The starting design is a 113-residue nanobody modelled against a YopX protein domain-containing protein from Listeria, with its three CDR loops lying across a patch of strands and loops. All structures and binding effects here are model predictions, and experiments might disagree.

Starting design: QVQLVESGGGLVQPGRSLRLSCAASGYTFSFLDVAWYRQAPGKQRELVASIAFDGSTDYADSVKGRFTISRDNGKNTVYLQMNSLKPEDTAVYYCNVGDDLYWGQGTQVTVSS

Target: MIRINDLWNREELLIKNGIHFSDGSGVEVEISYYPVPDIKKGHYFSFLDVYKEDQENMTKIDVFKEIKLSNGFYCCVGEGSYGSEGFVAYLDERKNLLWVLYSETSNPFVNIMEECEGIVVAESSANFKIRLDVNKPTSLILK

Predicted starting complex, target first:
Amino acid sequence: MIRINDLWNREELLIKNGIHFSDGSGVEVEISYYPVPDIKKGHYFSFLDVYKEDQENMTKIDVFKEIKLSNGFYCCVGEGSYGSEGFVAYLDERKNLLWVLYSETSNPFVNIMEECEGIVVAESSANFKIRLDVNKPTSLILK
Amino acid sequence: QVQLVESGGGLVQPGRSLRLSCAASGYTFSFLDVAWYRQAPGKQRELVASIAFDGSTDYADSVKGRFTISRDNGKNTVYLQMNSLKPEDTAVYYCNVGDDLYWGQGTQVTVSS
Repeated sequence: MIRINDLWNREELLIKNGIHFSDGSGVEVEISYYPVPDIKKGHYFSFLDVYKEDQENMTKIDVFKEIKLSNGFYCCVGEGSYGSEGFVAYLDERKNLLWVLYSETSNPFVNIMEECEGIVVAESSANFKIRLDVNKPTSLILK
Repeated sequence: QVQLVESGGGLVQPGRSLRLSCAASGYTFSFLDVAWYRQAPGKQRELVASIAFDGSTDYADSVKGRFTISRDNGKNTVYLQMNSLKPEDTAVYYCNVGDDLYWGQGTQVTVSS
């Protein structure tokens, strides 16, 4: 059974707006920045259900920046194959994926920093920032 | 379909204990933060206790030392152990998952002699 970590290790993600957790669960997240920035959280989803619906609806990703956090874990940011996609990923100390925020509409995330212990700020090339607690990724907000 | 079921509420005398449970069906909550809120009649809903996915906890000052939040990811359940209950703990207690993402329907706790 294919898992999200298998795709991540092949530098791929499903094209599904949301936070994808390594256990195969997910939460829909829509990011818009025009006319004003907004984040809307939606329904819970299953990786397997989305994958089975369209096994070819995937994007290749490129990492633009990776940082090591104060807890020894990692965050990285980047883009997909299509010009409007972006992602923010949280990895354990061995760089195994814990969760990834993917958006078709955020544009690439090009920078990330740790603001304080466990709190990261990712910057989109569309000139907006998101702030989140890596241990509460659904708490993400526009900054 | 995600459903949250709170249980364990009731009527108890001051000084007694109750254990609330918040169980989810159909999904695991291991990566989501979970919190207990309470709302007494005529008051704003207030945070009581929370637990993050890394296991870190936070408590309202009014319940520190008396209440303990815990998580059993194997059972997809979060607990609130409420010891040394006081009349001012009387409220409807709500389980919240994912920072306002999902809410339970609430369970009544009444502390009265």

Numbering runs sequentially along each chain and follows no antibody scheme. In the binder's CDR1, Thr28 and Ser30 hydrogen-bond to target Asp23, Phe31 and Leu32 cover target Phe21, and Asp33 rests against target Lys136. In CDR2, Phe53 and Asp54 meet target Asn135. In CDR3, Gly98 and Asp99 use their backbones to bond to target Thr138 and Lys41, respectively. Binder Val2, Tyr27 and Tyr102 gather around target Tyr44.

## Candidate 1

Q: Is the Ser30→Tyr variant predicted to lose affinity for the target?

A: No, predicted affinity is about preserved. The serine's hydrogen bond to target Asp23 gives way to a glancing contact from the tyrosine, which suggests that this bond is dispensable. The starting sequence remains the working design.

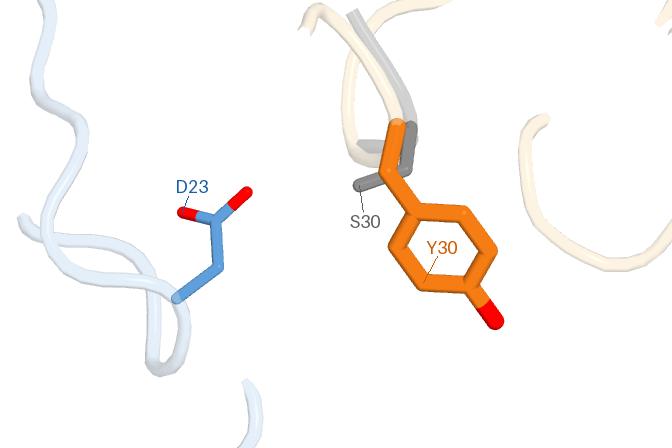
Ser30→Tyr beside target Asp23, with the old side chain gray, the new one orange and the target blue. Dashes in these pictures mark polar contacts in a single prediction; only those that persist from model to model count as bonds in the text.

## Candidate 2

Q: Before I order Asp54→Leu, is it expected to hurt binding?

A: Yes, predicted binding suffers badly. Asp54 lies against target Asn135 and hydrogen-bonds to it, whereas the variant cannot be placed reliably on the target. Leucine has a similar size but no polar side-chain atoms, so losing that bond is a plausible cause. Asp54 stays.

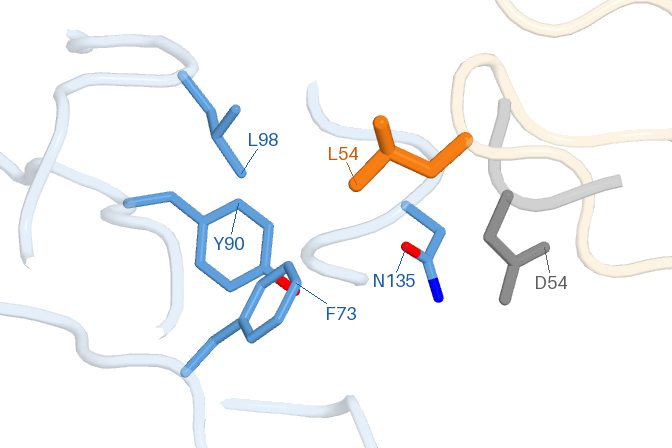
Asp54→Leu with target Phe73, Tyr90, Leu98 and Asn135.

## Candidate 3

Q: After Asp54→Thr + Asp99→Tyr + Leu101→His, how well is the nanobody predicted to bind?

A: Probably far less well than before. In the working design, Asp54 bonds to target Asn135, Asp99 meets target Lys41 and Ser139, and Leu101 leans on target Val27. The variant has no dependable modelled position, and the blame cannot be divided among its substitutions. None is kept.

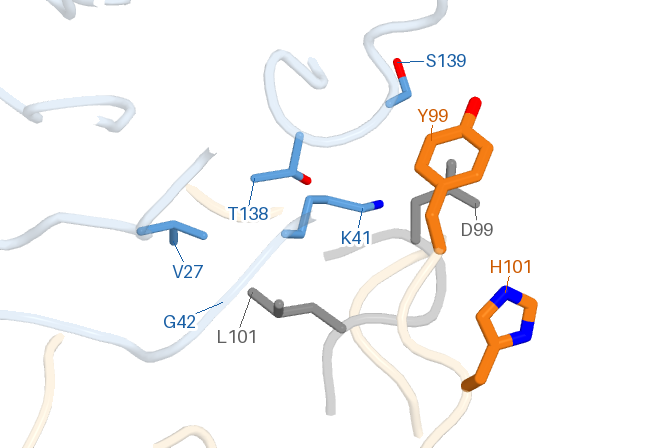
Asp99→Tyr + Leu101→His laid onto the earlier pose, near target Val27, Lys41 and Ser139.

## Candidate 4

Q: What is your verdict on Gly98→Gln + Asp99→Thr + Leu101→Met: a help, a hindrance or neither?

A: A large hindrance to predicted binding, so the working design stands. This stretch of CDR3 makes backbone bonds to target Thr138 and Lys41 and touches target Val27; after the change, no convincing complex emerges. Glycine may let the loop approach more closely than glutamine can, but that substitution is not tested alone.

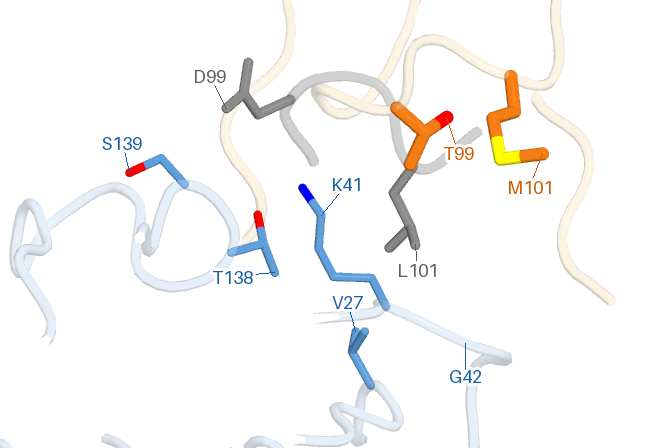
Asp99→Thr + Leu101→Met laid onto the earlier pose, near target Val27, Lys41 and Thr138.

## Candidate 5

Q: Would you label Thr28→Ser a gain, a loss or neutral for binding?

A: A predicted gain, and Ser28 enters the working design. Serine lacks threonine's methyl group but keeps the hydroxyl and the hydrogen bond to target Asp23. The backbone bond to target Tyr44 disappears, as does binder Ser30's bond to Asp23.

Elsewhere, binder Phe53 reaches target Trp99, the Gly98 backbone bonds to target Lys41, and Asp99 bonds to target Thr138. The smaller residue may let the whole nanobody settle a little differently.

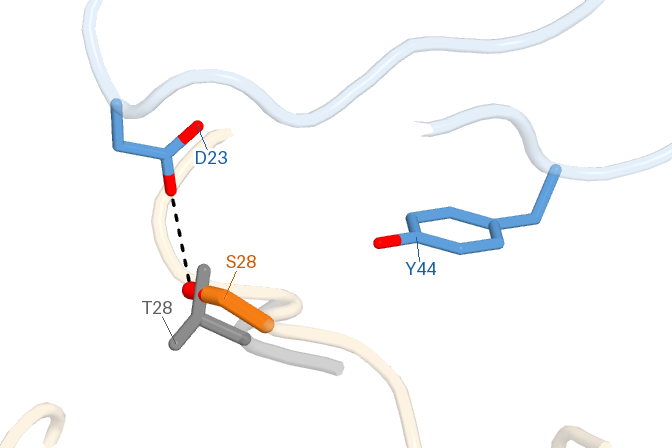
Thr28→Ser with target Asp23 and Tyr44.

## Candidate 6

Q: If the working design acquires Tyr27→Ile + Phe53→Thr, which way does predicted binding move?

A: Steeply downward, most likely, and the pair is dropped. Tyr27 rests on target Tyr44, while Phe53 spans target Tyr90, Trp99, Asn135 and Pro137. With both rings replaced by shorter, branched side chains, the binder's placement becomes uncertain. Lost contact surface at either site could be responsible.

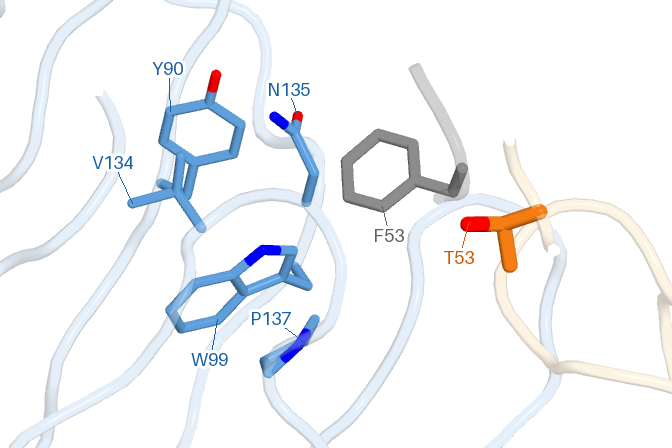
Phe53→Thr with target Tyr90, Trp99, Asn135 and Pro137.

## Candidate 7

Q: Does the Ser28→Tyr variant lose affinity in the model?

A: Yes, much of the predicted affinity is lost, so Ser28 stays. Serine bonds to target Asp23, but the tyrosine variant finds no reliable fit. Tyrosine carries its hydroxyl at the far end of a bulky ring, probably too far out for a site that accepts serine and threonine.

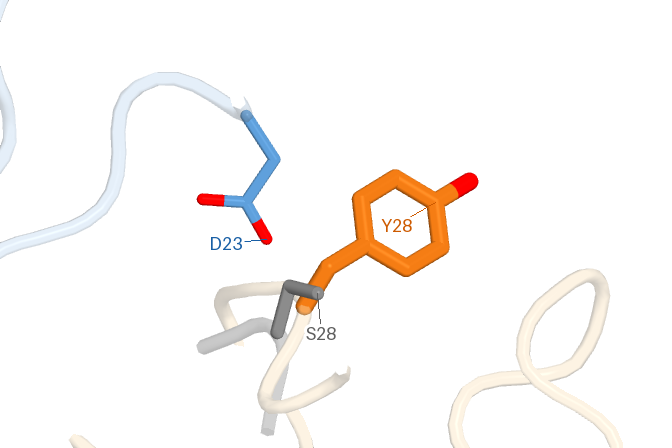
Ser28→Tyr beside target Asp23.

## Candidate 8

Q: Before Phe29→Ile + Asp33→Glu + Tyr102→His goes on the order sheet, does it hurt predicted binding?

A: No, it is predicted to help, and all three substitutions are carried forward. Glu33 still lies against target Lys136 and now forms a salt bridge with it, while Asp33's bond to target Thr138 is gone. Glutamate's extra carbon may bring the charges within reach.

Position 29 has no lasting target contact before or after. His102 only grazes target Tyr44, losing the tyrosine's bond to its backbone, although binder Leu101 now meets Tyr44. Binder Asp99 gives up hydrogen bonds to target Thr138 and Ser139. The salt bridge is an attractive explanation, but no single substitution can claim the gain.

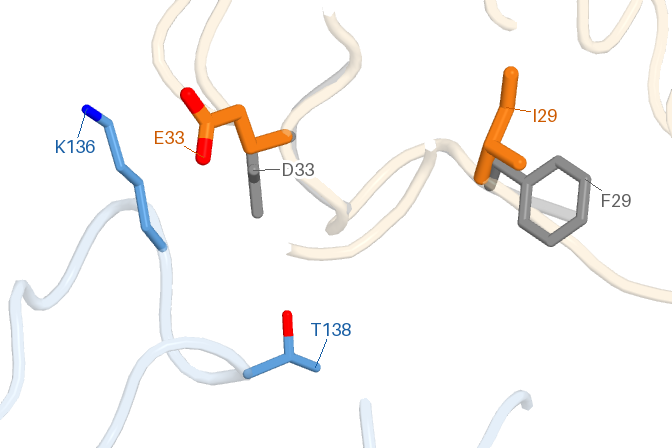
Asp33→Glu + Phe29→Ile with target Lys136 and Thr138.

## Candidate 9

Q: After Phe31→Asn + Leu101→Ile, how well is the binder expected to bind?

A: Probably much less well, and neither substitution is kept. Phe31 fits against target Phe21, Asp23 and Leu98. Asn31 still touches Phe21 and hydrogen-bonds to target Asp23 and Ser25, but leaves Leu98. Ile101 keeps target Val27 and Lys41 while exchanging Tyr44 for Thr138. Binder Ser28 also loses its bond to target Asp23, and Phe53 parts from target Tyr90. The new polar bonds apparently fail to repay these losses.

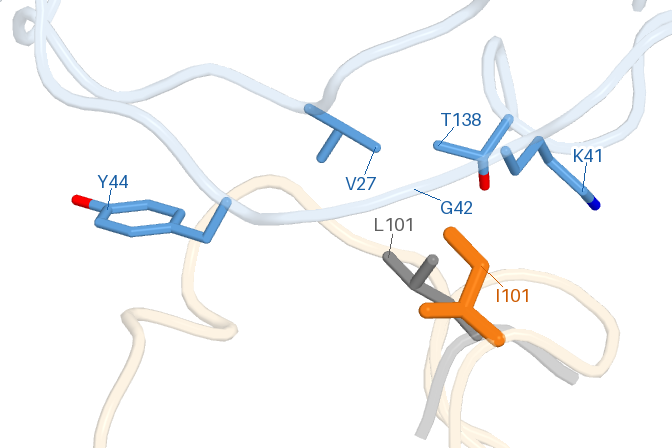
Leu101→Ile with target Val27, Lys41, Tyr44 and Thr138.

## Candidate 10

Q: Is Phe31→Ser + Ala52→Leu a help, a hindrance or neither?

A: A severe hindrance to predicted binding, leaving the working design unchanged. Phe31 covers target Phe21 and Leu98, and Ala52 sits against target Lys136; the variant has no trustworthy placement. Serine may leave the hydrophobic patch uncovered, leucine may crowd the lysine, or both.

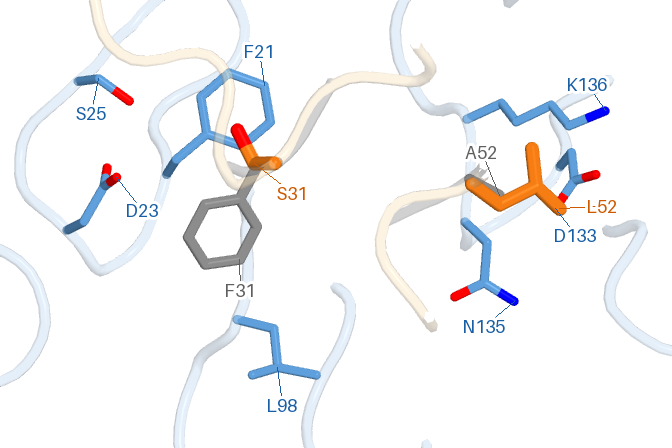
Phe31→Ser + Ala52→Leu laid onto the earlier pose, near target Phe21, Leu98, Asn135 and Lys136.

## Candidate 11

Q: Which label fits Phe31→Ser + Glu33→Asp: gain, loss or neutral?

A: A large predicted loss, and the pair is set aside. It removes the ring that covers target Phe21 and Leu98 and shortens the acid paired with target Lys136, leaving no clear binding arrangement. Earlier working designs tolerate Asp33, so suspicion falls mainly on Ser31, though it is not isolated.

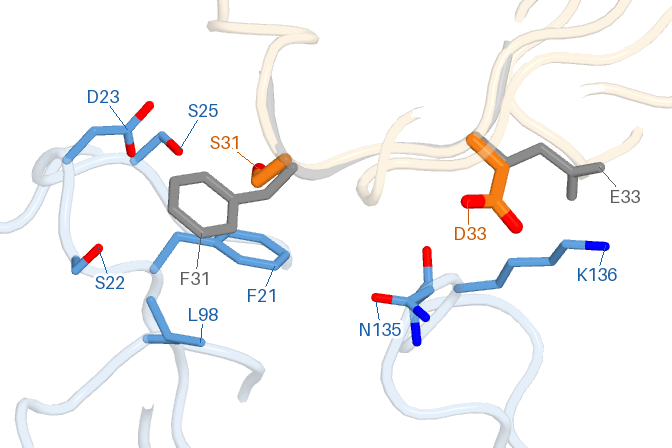
Phe31→Ser + Glu33→Asp laid onto the earlier pose, near target Phe21, Asp23, Leu98 and Lys136.

## Candidate 12

Q: Suppose the present working design acquires Asp54→Leu: where does predicted binding go?

A: Far downward, most likely, so Asp54 stays again. Leucine merely brushes target Phe73 and Asn135, without aspartate's hydrogen bond to the latter. Neighbouring binder Phe53 also loses its backbone-to-backbone bond with Asn135. This suggests that Asp54 helps hold the CDR2 turn against the target loop.

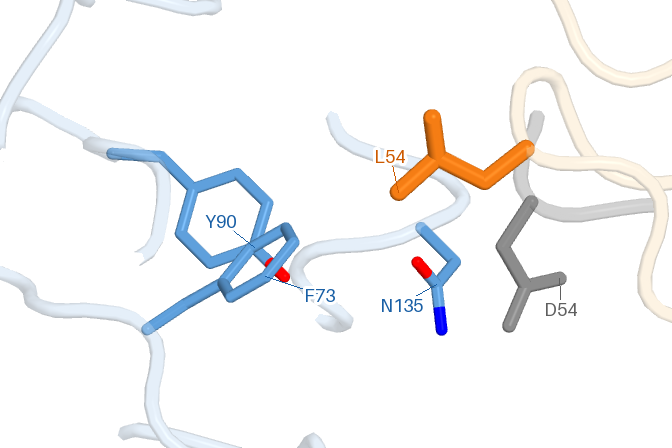
Asp54→Leu with target Phe73, Tyr90 and Asn135.

## Candidate 13

Q: Is Phe53→Ile + Gly98→Leu + Asp99→Glu expected to cost affinity?

A: Yes, predicted affinity falls sharply, and nothing is carried forward. Phe53 contacts target Tyr90 and Asn135, the Gly98 and Asp99 backbones bond to target Lys41, and Gly98 also bonds to target Thr138. The variant cannot be seated with confidence. As in candidate 4, a side chain at position 98 may obstruct the loop, but the other substitutions could matter as much.

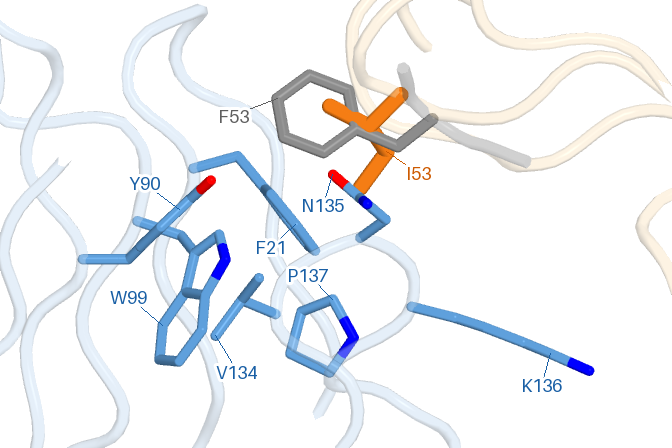
Phe53→Ile with target Tyr90, Trp99, Asn135 and Pro137.

## Candidate 14

Q: If I order Phe31→Gln + Leu101→Tyr, should I expect it to hurt binding?

A: Yes, predicted binding suffers greatly, so the working design stands. Phe31 lies on target Phe21 and Leu98, and Leu101 among target Val27, Lys41 and Tyr44. The variant's position is too uncertain to read new contacts from. Glutamine may be too polar for the first site, or tyrosine too large for the second.

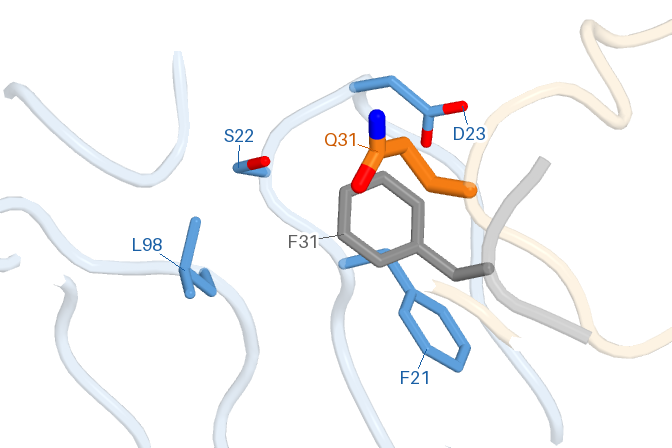
Phe31→Gln with target Phe21, Ser22, Asp23 and Leu98.

## Candidate 15

Q: With Ala52→Tyr + Phe53→Asn, how well is the nanobody predicted to bind?

A: Probably far less well, and both substitutions are discarded. Ala52 abuts target Lys136 and Phe53 meets target Tyr90 and Asn135, but the variant yields no credible complex. Added bulk at 52 and lost hydrophobic surface at 53 are both possible causes.

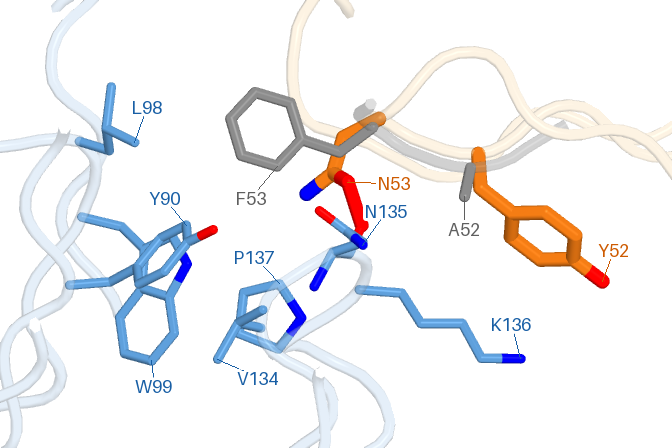
Ala52→Tyr + Phe53→Asn with target Tyr90, Trp99, Asn135 and Lys136.

## Candidate 16

Q: What is your verdict on Tyr27→His + Phe53→Leu: a help, a hindrance or neither?

A: A help to predicted binding, and both enter the working design. His27 keeps tyrosine's contact with target Tyr44, adds target Ser25 and Gly26, and hydrogen-bonds to the backbones of target Gly26 and Phe45. Its compact ring, able to donate and accept hydrogen bonds, seems suited to these strands.

Leu53 gives up target Tyr90 but keeps the contact and backbone bond with Asn135. Binder Val2 regains target Tyr44, and Glu33 trades its salt bridge for hydrogen bonds to target Thr138 and Ser139. The contacts point toward His27, although the two effects cannot be separated.

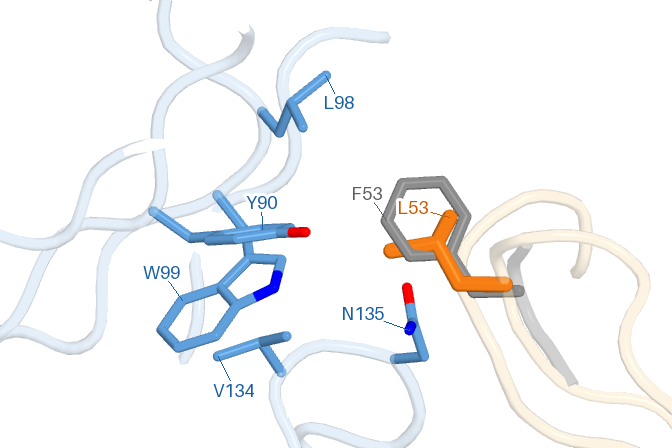
Phe53→Leu with target Tyr90, Leu98, Trp99 and Asn135.

## The resulting design

Candidate 16 is the best overall and is predicted to bind far better than the start. It carries Tyr27→His + Thr28→Ser + Phe29→Ile + Asp33→Glu + Phe53→Leu + Tyr102→His.

Final design: QVQLVESGGGLVQPGRSLRLSCAASGHSISFLEVAWYRQAPGKQRELVASIALDGSTDYADSVKGRFTISRDNGKNTVYLQMNSLKPEDTAVYYCNVGDDLHWGQGTQVTVSS

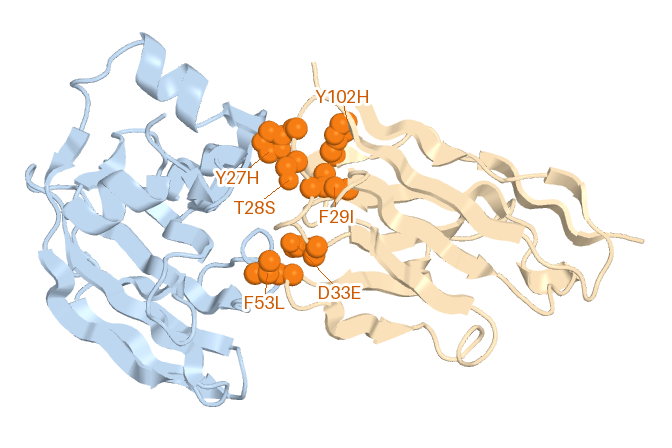
The whole final complex, with the target pale blue, the binder pale orange and side chains that differ from the start as orange spheres.

## What this target wants

The clearest preferences come from single substitutions. The predictions favor a small hydroxyl side chain at binder position 28, facing target Asp23, and a hydrogen-bonding aspartate at 54, facing target Asn135. They strongly disfavor tyrosine at 28 and leucine at 54, while position 30 tolerates tyrosine.

Combined substitutions give less certain guidance. The favored design has phenylalanine at 31 over target Phe21 and Leu98, histidine at 27 beside target Gly26 and Tyr44, and glutamate at 33 against the target loop from Lys136 to Ser139. Leucine or phenylalanine serves at 53, and leucine at 101 covers target Val27 and Tyr44. On this evidence, the predictions favor keeping Ala52 small, preserving the backbone bonds of Gly98 and Asp99, and avoiding polar replacements for Phe31.